# Fitting a minibinder to a bacterial response regulator

The surface this binder covers belongs to a response regulator from a bacterial two-component system. It runs along a helix bearing both acidic and hydrophobic side chains, across a neighbouring proline-containing loop, and onto the start of another helix. The binder, 83 residues long, lays two helices against it.

Target sequence: MKKILIVEDQEEIRELIRVTLEFDDYDIQEAPNGDEGLRKAASFRPDLILLDVMMPGGLNGLQVCQRIKSDAALKRTKVILLTARGQEADRQAGLQAGADEYLIKPFSPLELMKVIGKVIR

Starting binder sequence: SKAYEDMTPEEKKRVEEKEAIVRPIHDVLLPKFRKYLKAYMAAQKAVDEDPGNEEAKALAAAAEPIATGLFLPALILVMAKSQ

Predicted structure:
């Protein structure tokens, strides 16, 4: 059973993502901000983190991604960044932070499922 | 956060306007999205197991756009609410 951590500050977006994935065989945990996301990444050891870039009040998703990718205990953890901005500079910042894939909001449920399946086989 | 009873009339109106956006997502869109996505996933599994199952193909083709058509507006509304 693959382990997925959803890091997203907007509860309704977290709910939409969770419902999209609930009919597949995933072990899902959630975090409402970057600090909780890092704490749960360390304890849960997910196979994949779905990580919103724009989170207020602390670490943003790029900072969280960079910390995850530099943690030797989490070197196999995949990161998909979720962002409202699809400009080339935003993509390059995600790649420089070490993200494995990048998904622009708004996305469809099938697009979300497809990118997850691509990253965790 | 500020207690609702202590807010000005303008502050109360803004809170009520934001709640009016979020409530239909939770009460209407999410349950319907779950229903039609469940139907889609079940139908698609049947197609994967038997590609000649034309009834399952028709069910998947009918459910997929309904689930997407519920999901996308809900996601767009939540994104707009944060601005």

All structures and outcomes here are computational predictions, untested by experiment. Every substitution is in the binder, and each mutant is compared with its parent, the best design so far.

## 1. Glu19Gln

By the model's reckoning, the Glu19Gln mutant is about as good a binder as the parent. The substitution removes a negative charge from the binder's first helix, but neither side chain holds a steady contact with the target. The starting design remains the parent.

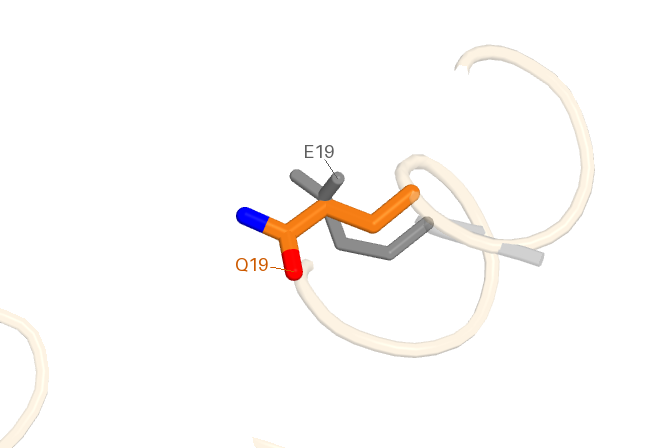
Glu19Gln has no target residue near enough to draw; in the close-ups, old side chains are gray, new ones orange and target residues blue. The close-ups each come from a single predicted structure, whose polar contacts are dashed; the discussion ignores those that don't recur across predictions.

## 2. Arg34Glu/Phe71Leu/Ser82Val

Predicted binding under Arg34Glu/Phe71Leu/Ser82Val is severely impaired. In the parent, Arg34 forms a salt bridge with the target's Glu22, Phe71 lies against target Leu16, Phe107, Ser108 and Pro109, and Ser82 only grazes the surface. The mutant cannot be placed reliably, so its contacts are unknown. Putting an acid beside an acid while shrinking a central hydrophobic residue is plausibly costly, though the effects cannot be separated. The mutant is dropped.

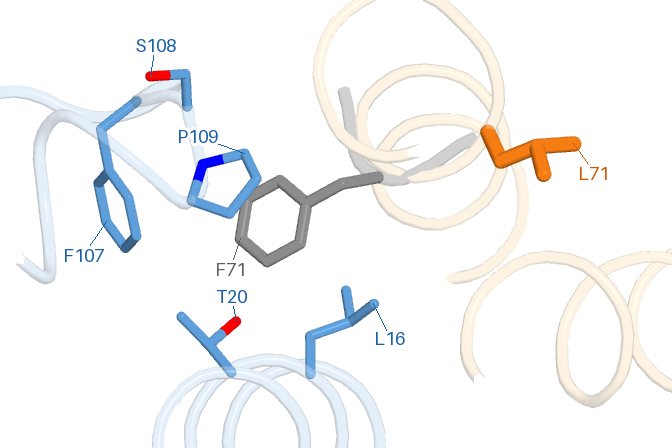
Phe71Leu, laid onto the parent's pose, is shown with target Leu16, Thr20, Phe107, Ser108 and Pro109.

## 3. Ala74Ile

Carrying Ala74Ile, the binder is predicted to bind better than the parent. Both side chains, on the second helix, touch the target's Leu16, and the larger isoleucine may fill that space more snugly. Contacts also shift elsewhere: binder Arg23 gains a salt bridge to target Glu11, Ser1 meets target Pro56, and Glu19 comes close to the like-charged target Glu12, while a few packing contacts disappear. The benefit therefore need not be purely local. This mutant becomes the parent.

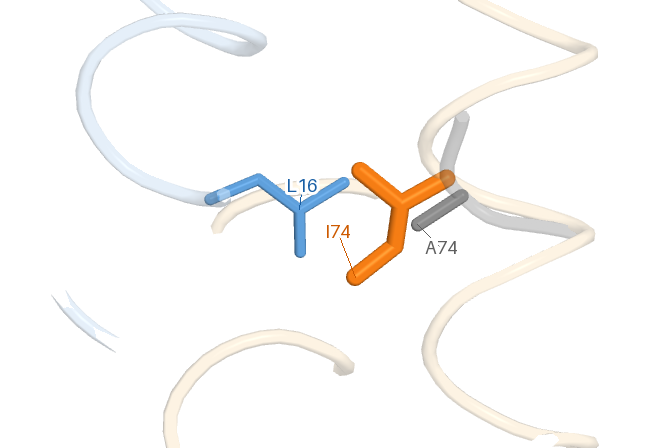
Ala74Ile is shown beside target Leu16.

## 4. Arg23Ile

The computed binding call for Arg23Ile is a loss. Arg23, on the first helix, forms salt bridges with the target's Glu11, Glu12 and Glu15, whereas isoleucine makes no lasting contact. This acidic cluster appears to favor a long, positively charged partner, a role that a short hydrocarbon cannot fill. Arg23 stays.

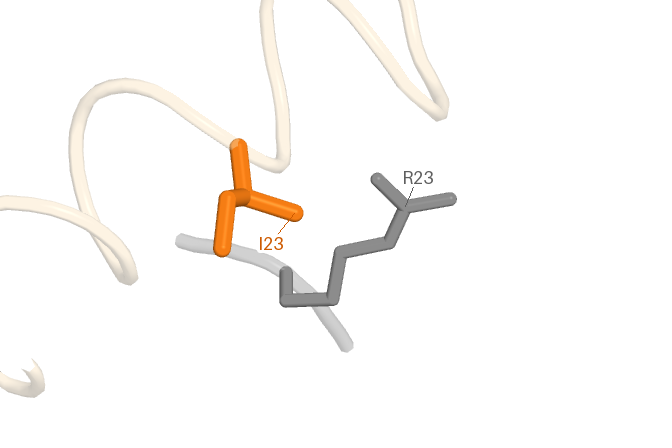
Arg23Ile is shown with the parent laid onto the new pose and no target residue near enough to draw.

## 5. Lys2Met/Ala3Thr/Glu19His

The model rates Lys2Met/Ala3Thr/Glu19His a weaker binder than the parent. His19 replaces a like-charge approach to the target's Glu12 with a hydrogen bond, which looks favorable. However, the binder's N-terminal loop loses some of its light contact with target Pro56 and Gly57, and binder Lys81 loses a hydrogen bond to target Gln10. Those losses may outweigh the new bond, but no single substitution can be blamed. None is kept.

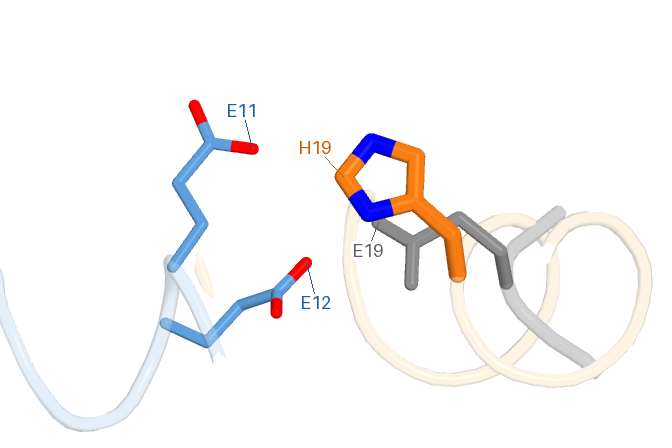
Glu19His is shown with target Glu11 and Glu12.

## 6. Val78Pro

Under Val78Pro, predicted binding is preserved. Proline rests against the target's Gln10, Glu12 and Ile13, just as valine does. Proline usually disrupts helices, but this position lies late in the second helix, where a distortion may matter less, and the ring is similarly compact and nonpolar. With no clear advantage, the parent stands.

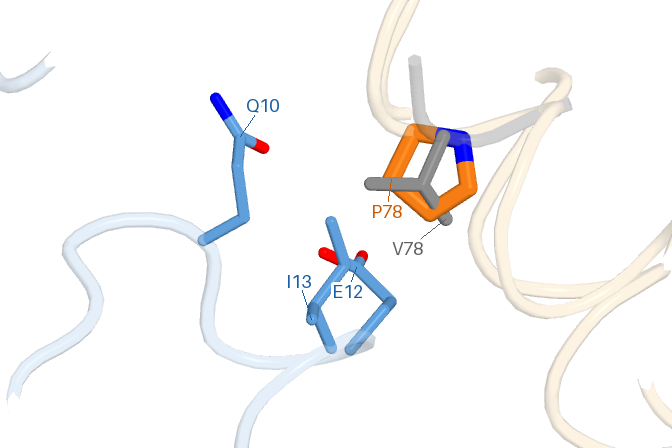
Val78Pro is shown with target Gln10, Glu12 and Ile13.

## 7. Glu16Asp/Glu19Gln/His26Phe

With Glu16Asp/Glu19Gln/His26Phe, the binder improves on the parent in predicted binding. Position 16 stays clear of the target. Gln19 hydrogen-bonds to the target's Glu12, where glutamate had brought a like charge close. Phe26 gives up histidine's hydrogen bonds to target Glu12 and Glu15 but still lies against both, and binder Asp27 no longer sits near target Glu15.

Reduced repulsion and a broader nonpolar face could both help. Glu19Gln alone was neutral earlier, but in a parent where that position made no steady contact, so the credit remains unassigned. All three substitutions pass into the new parent.

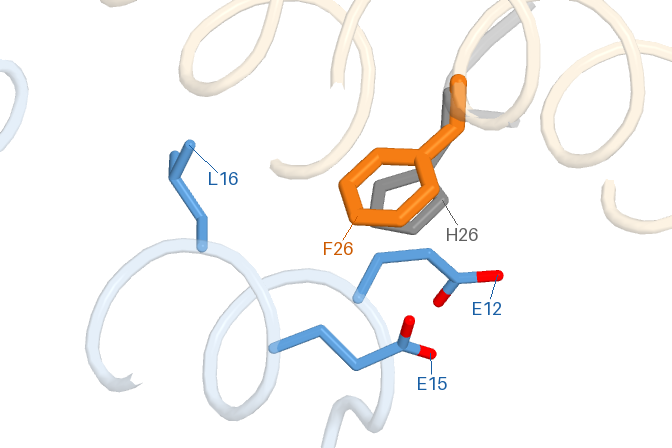
His26Phe is shown with target Glu12, Glu15 and Leu16.

## 8. Ile76Val

For Ile76Val, the predicted call is no change in binding. Valine, one carbon smaller, keeps the contact with the target's Pro106, suggesting that the extra carbon contributes little. The parent retains isoleucine.

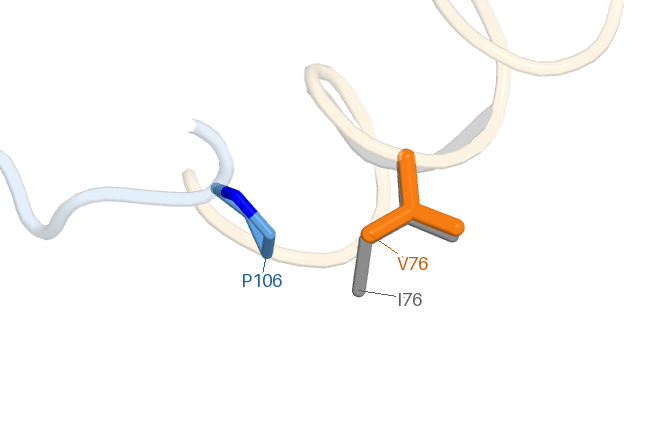
Ile76Val is shown beside target Pro106.

## 9. Phe33Leu

As modelled, Phe33Leu binds about as well as the parent. Phe33 spans the target's Leu16, Val19, Thr20 and Pro109, while leucine reaches only Val19. Other binder residues seem to compensate, with Phe26 picking up target Leu16 and Leu37 picking up target Val19 and Pro109. A residue with many contacts can thus be replaceable. The substitution is not carried forward.

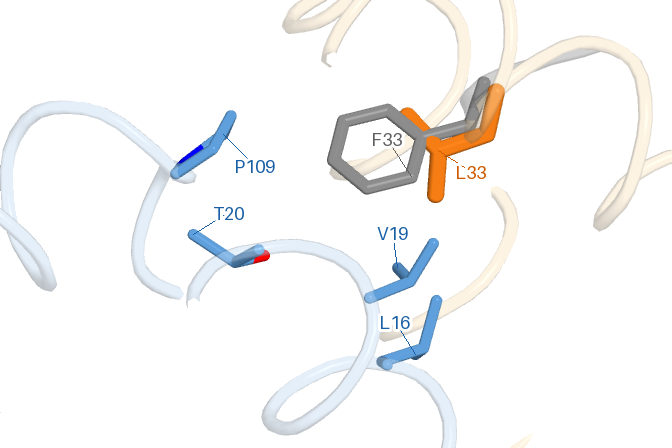
Phe33Leu is shown with target Leu16, Val19, Thr20 and Pro109.

## 10. Lys32Leu/Phe33Tyr/Ile74Ala

Binding under Lys32Leu/Phe33Tyr/Ile74Ala is expected to hold at the parent's level. Position 32 has no steady contact in either form. Tyr33 keeps most of phenylalanine's packing and adds a hydrogen bond to the target's Thr20, while Ala74 still touches target Leu16. Undoing the earlier gain at position 74 shows no net cost, so either the other changes offset it or isoleucine matters less in this background. The parent is unchanged.

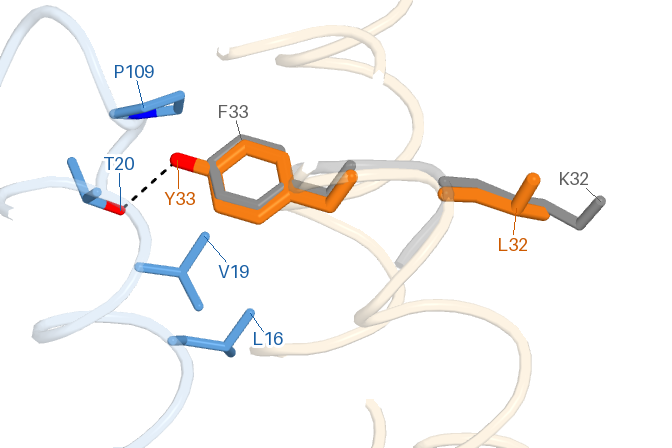
Phe33Tyr and Lys32Leu are shown with target Leu16, Val19, Thr20 and Pro109.

## 11. Ala3Ile

Bearing Ala3Ile, the binder is essentially unchanged in predicted binding. Alanine only brushes the target's Pro56 and Gly57, whereas isoleucine settles against Pro56. A contact between two loops at the rim may be too exposed or mobile to add much. Ala3 stays.

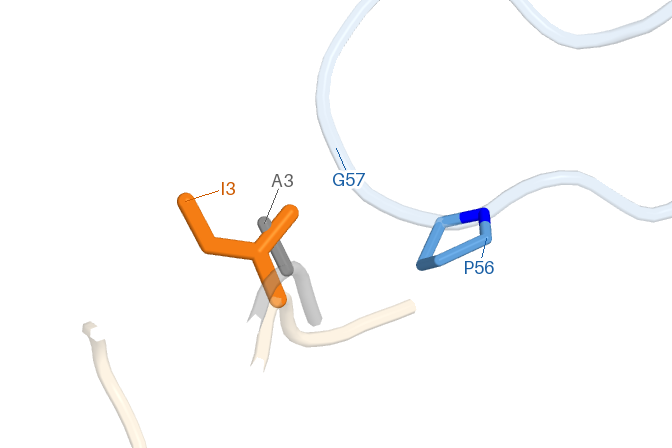
Ala3Ile is shown with target Pro56 and Gly57.

## 12. Leu37Gln/Lys38Trp/Leu75Phe

The computed verdict on Leu37Gln/Lys38Trp/Leu75Phe is no change in binding. Gln37 gives up leucine's packing against the target's Thr20 and Phe23 for glancing contacts. Trp38 keeps lysine's contact with target Phe23 and adds a hydrogen bond to target Glu22. Phe75 retains leucine's partners, target Ile13, Leu16, Pro106 and Phe107, and also reaches Lys105. The added aromatic surface may balance the loss at position 37. The parent stands.

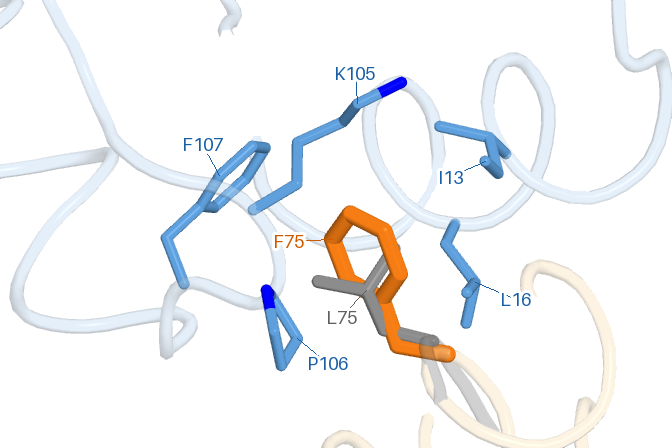
Leu75Phe is shown with target Ile13, Leu16, Lys105, Pro106 and Phe107.

## 13. Leu37Gln/Lys38Arg/Glu64Tyr

By the model's estimate, Leu37Gln/Lys38Arg/Glu64Tyr is on a par with the parent as a binder. Gln37 again makes only faint contact. Arg38 trades packing on the target's Phe23 for a salt bridge with its Glu22, and Tyr64 lies on target Leu110 as glutamate did. As in the previous mutant, binder Ala42 and Lys45 now touch target Phe23, which may help explain why losing Leu37 is tolerated. These substitutions are set aside.

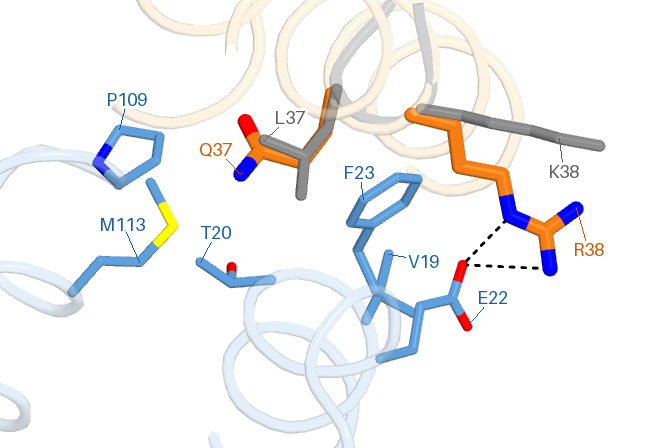
Leu37Gln and Lys38Arg are shown with target Val19, Thr20, Glu22, Phe23, Pro109 and Met113.

## 14. Ala3Arg/Met41Leu/Thr68Phe

Modelled binding under Ala3Arg/Met41Leu/Thr68Phe is impaired. Arg3 lies against the target's Gly57, Leu41 keeps methionine's contacts with target Phe23 and Met113, and Phe68 extends threonine's contact with target Pro109 to Leu110. The one visible loss is a backbone hydrogen bond between binder Ser1 and target Gly57. That may contribute, but the contacts do not clearly explain the result. The mutant is dropped.

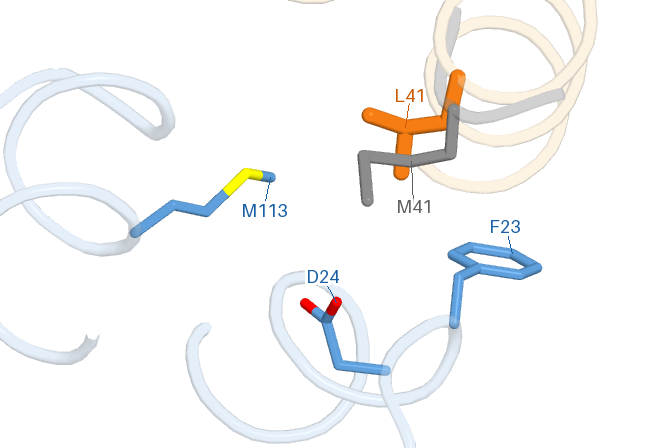
Met41Leu is shown with target Phe23, Asp24 and Met113.

## 15. Phe71Leu

Carrying Phe71Leu, the binder falls below the parent in predicted binding. Leucine still touches the target's Leu16, Ser108 and Pro109 but no longer reaches Phe107. The ring's size and aromatic contact probably help it bridge the target's helix and loop. This substitution may also have contributed to the second mutant's larger loss, although that parent differed. Phe71 stays.

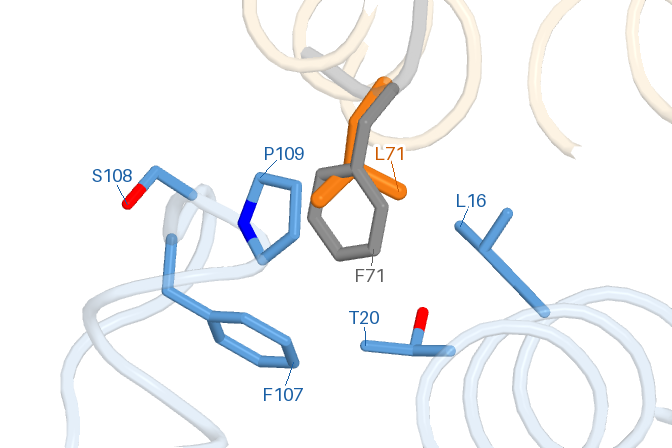
Phe71Leu is shown with target Leu16, Thr20, Phe107, Ser108 and Pro109.

## 16. Lys38Asp/Glu64Ile/Val78Lys

The predicted binding call for Lys38Asp/Glu64Ile/Val78Lys is a large loss. In the parent, these positions touch the target's Phe23, its Leu110, and its Gln10, Glu12 and Ile13, respectively. The mutant has no trustworthy pose, so explanations are tentative. Asp38 could repel target Glu22, with which tryptophan and arginine interacted, and a long, charged Lys78 may not fit where compact valine and proline did. Ile64 could also play a part. None is kept.

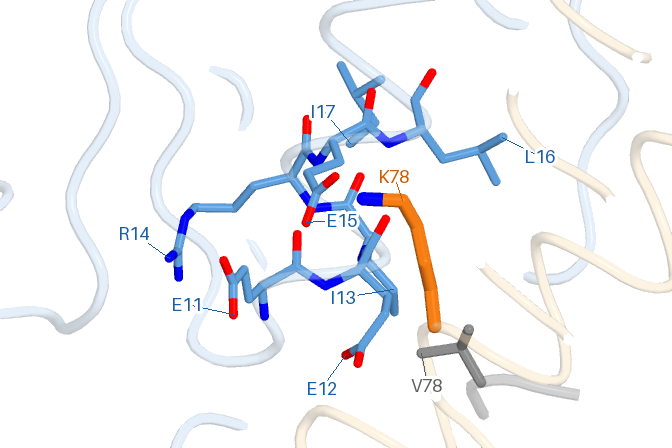
Val78Lys, laid onto the parent's pose, is shown with the target stretch from Glu11 to Ile17.

## What this target wants from a binder

The best design overall is mutant 7, which carries Glu16Asp/Glu19Gln/His26Phe/Ala74Ile. It is predicted to bind far better than the starting design, with a confidently modelled interface.

Final binder sequence: SKAYEDMTPEEKKRVDEKQAIVRPIFDVLLPKFRKYLKAYMAAQKAVDEDPGNEEAKALAAAAEPIATGLFLPILILVMAKSQ

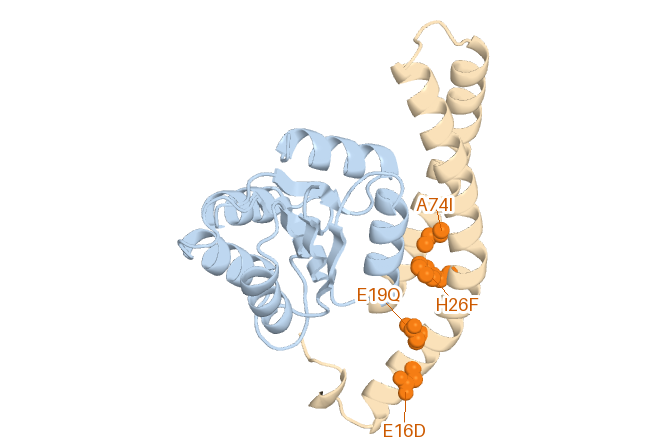
The final complex shows the target in pale blue and the binder in pale orange, with side chains that differ from the start as orange spheres.

The predictions favor a hydrophobic centre over the target's Ile13, Leu16, Val19 and Pro106 to Pro109. Binder position 71 prefers phenylalanine to leucine, supported by nonpolar side chains at 30, 33, 74 and 75. Isoleucine at 74 helps on its own, though alanine can suffice alongside other changes. Positions 33, 75 and 76 accept some variation in size, and 78 suits a compact nonpolar residue. Binder Leu37 and Met41 cover target Phe23, with some leeway at 37.

At the acidic edges, the predictions favor positive or neutral partners. Binder Arg23 faces target Glu11, Glu12 and Glu15, accompanied by Gln19, Phe26 and Lys81. Binder Arg34 pairs with target Glu22, and nearby position 38 accepts lysine, arginine or tryptophan.

The clearest things to avoid are losing the arginine at 23 and the ring at 71. Acids at 34 or 38 and lysine at 78 are also suspect, although each appears only among several changes. Extra contacts alone, particularly at the N-terminal rim, do not ensure better predicted binding.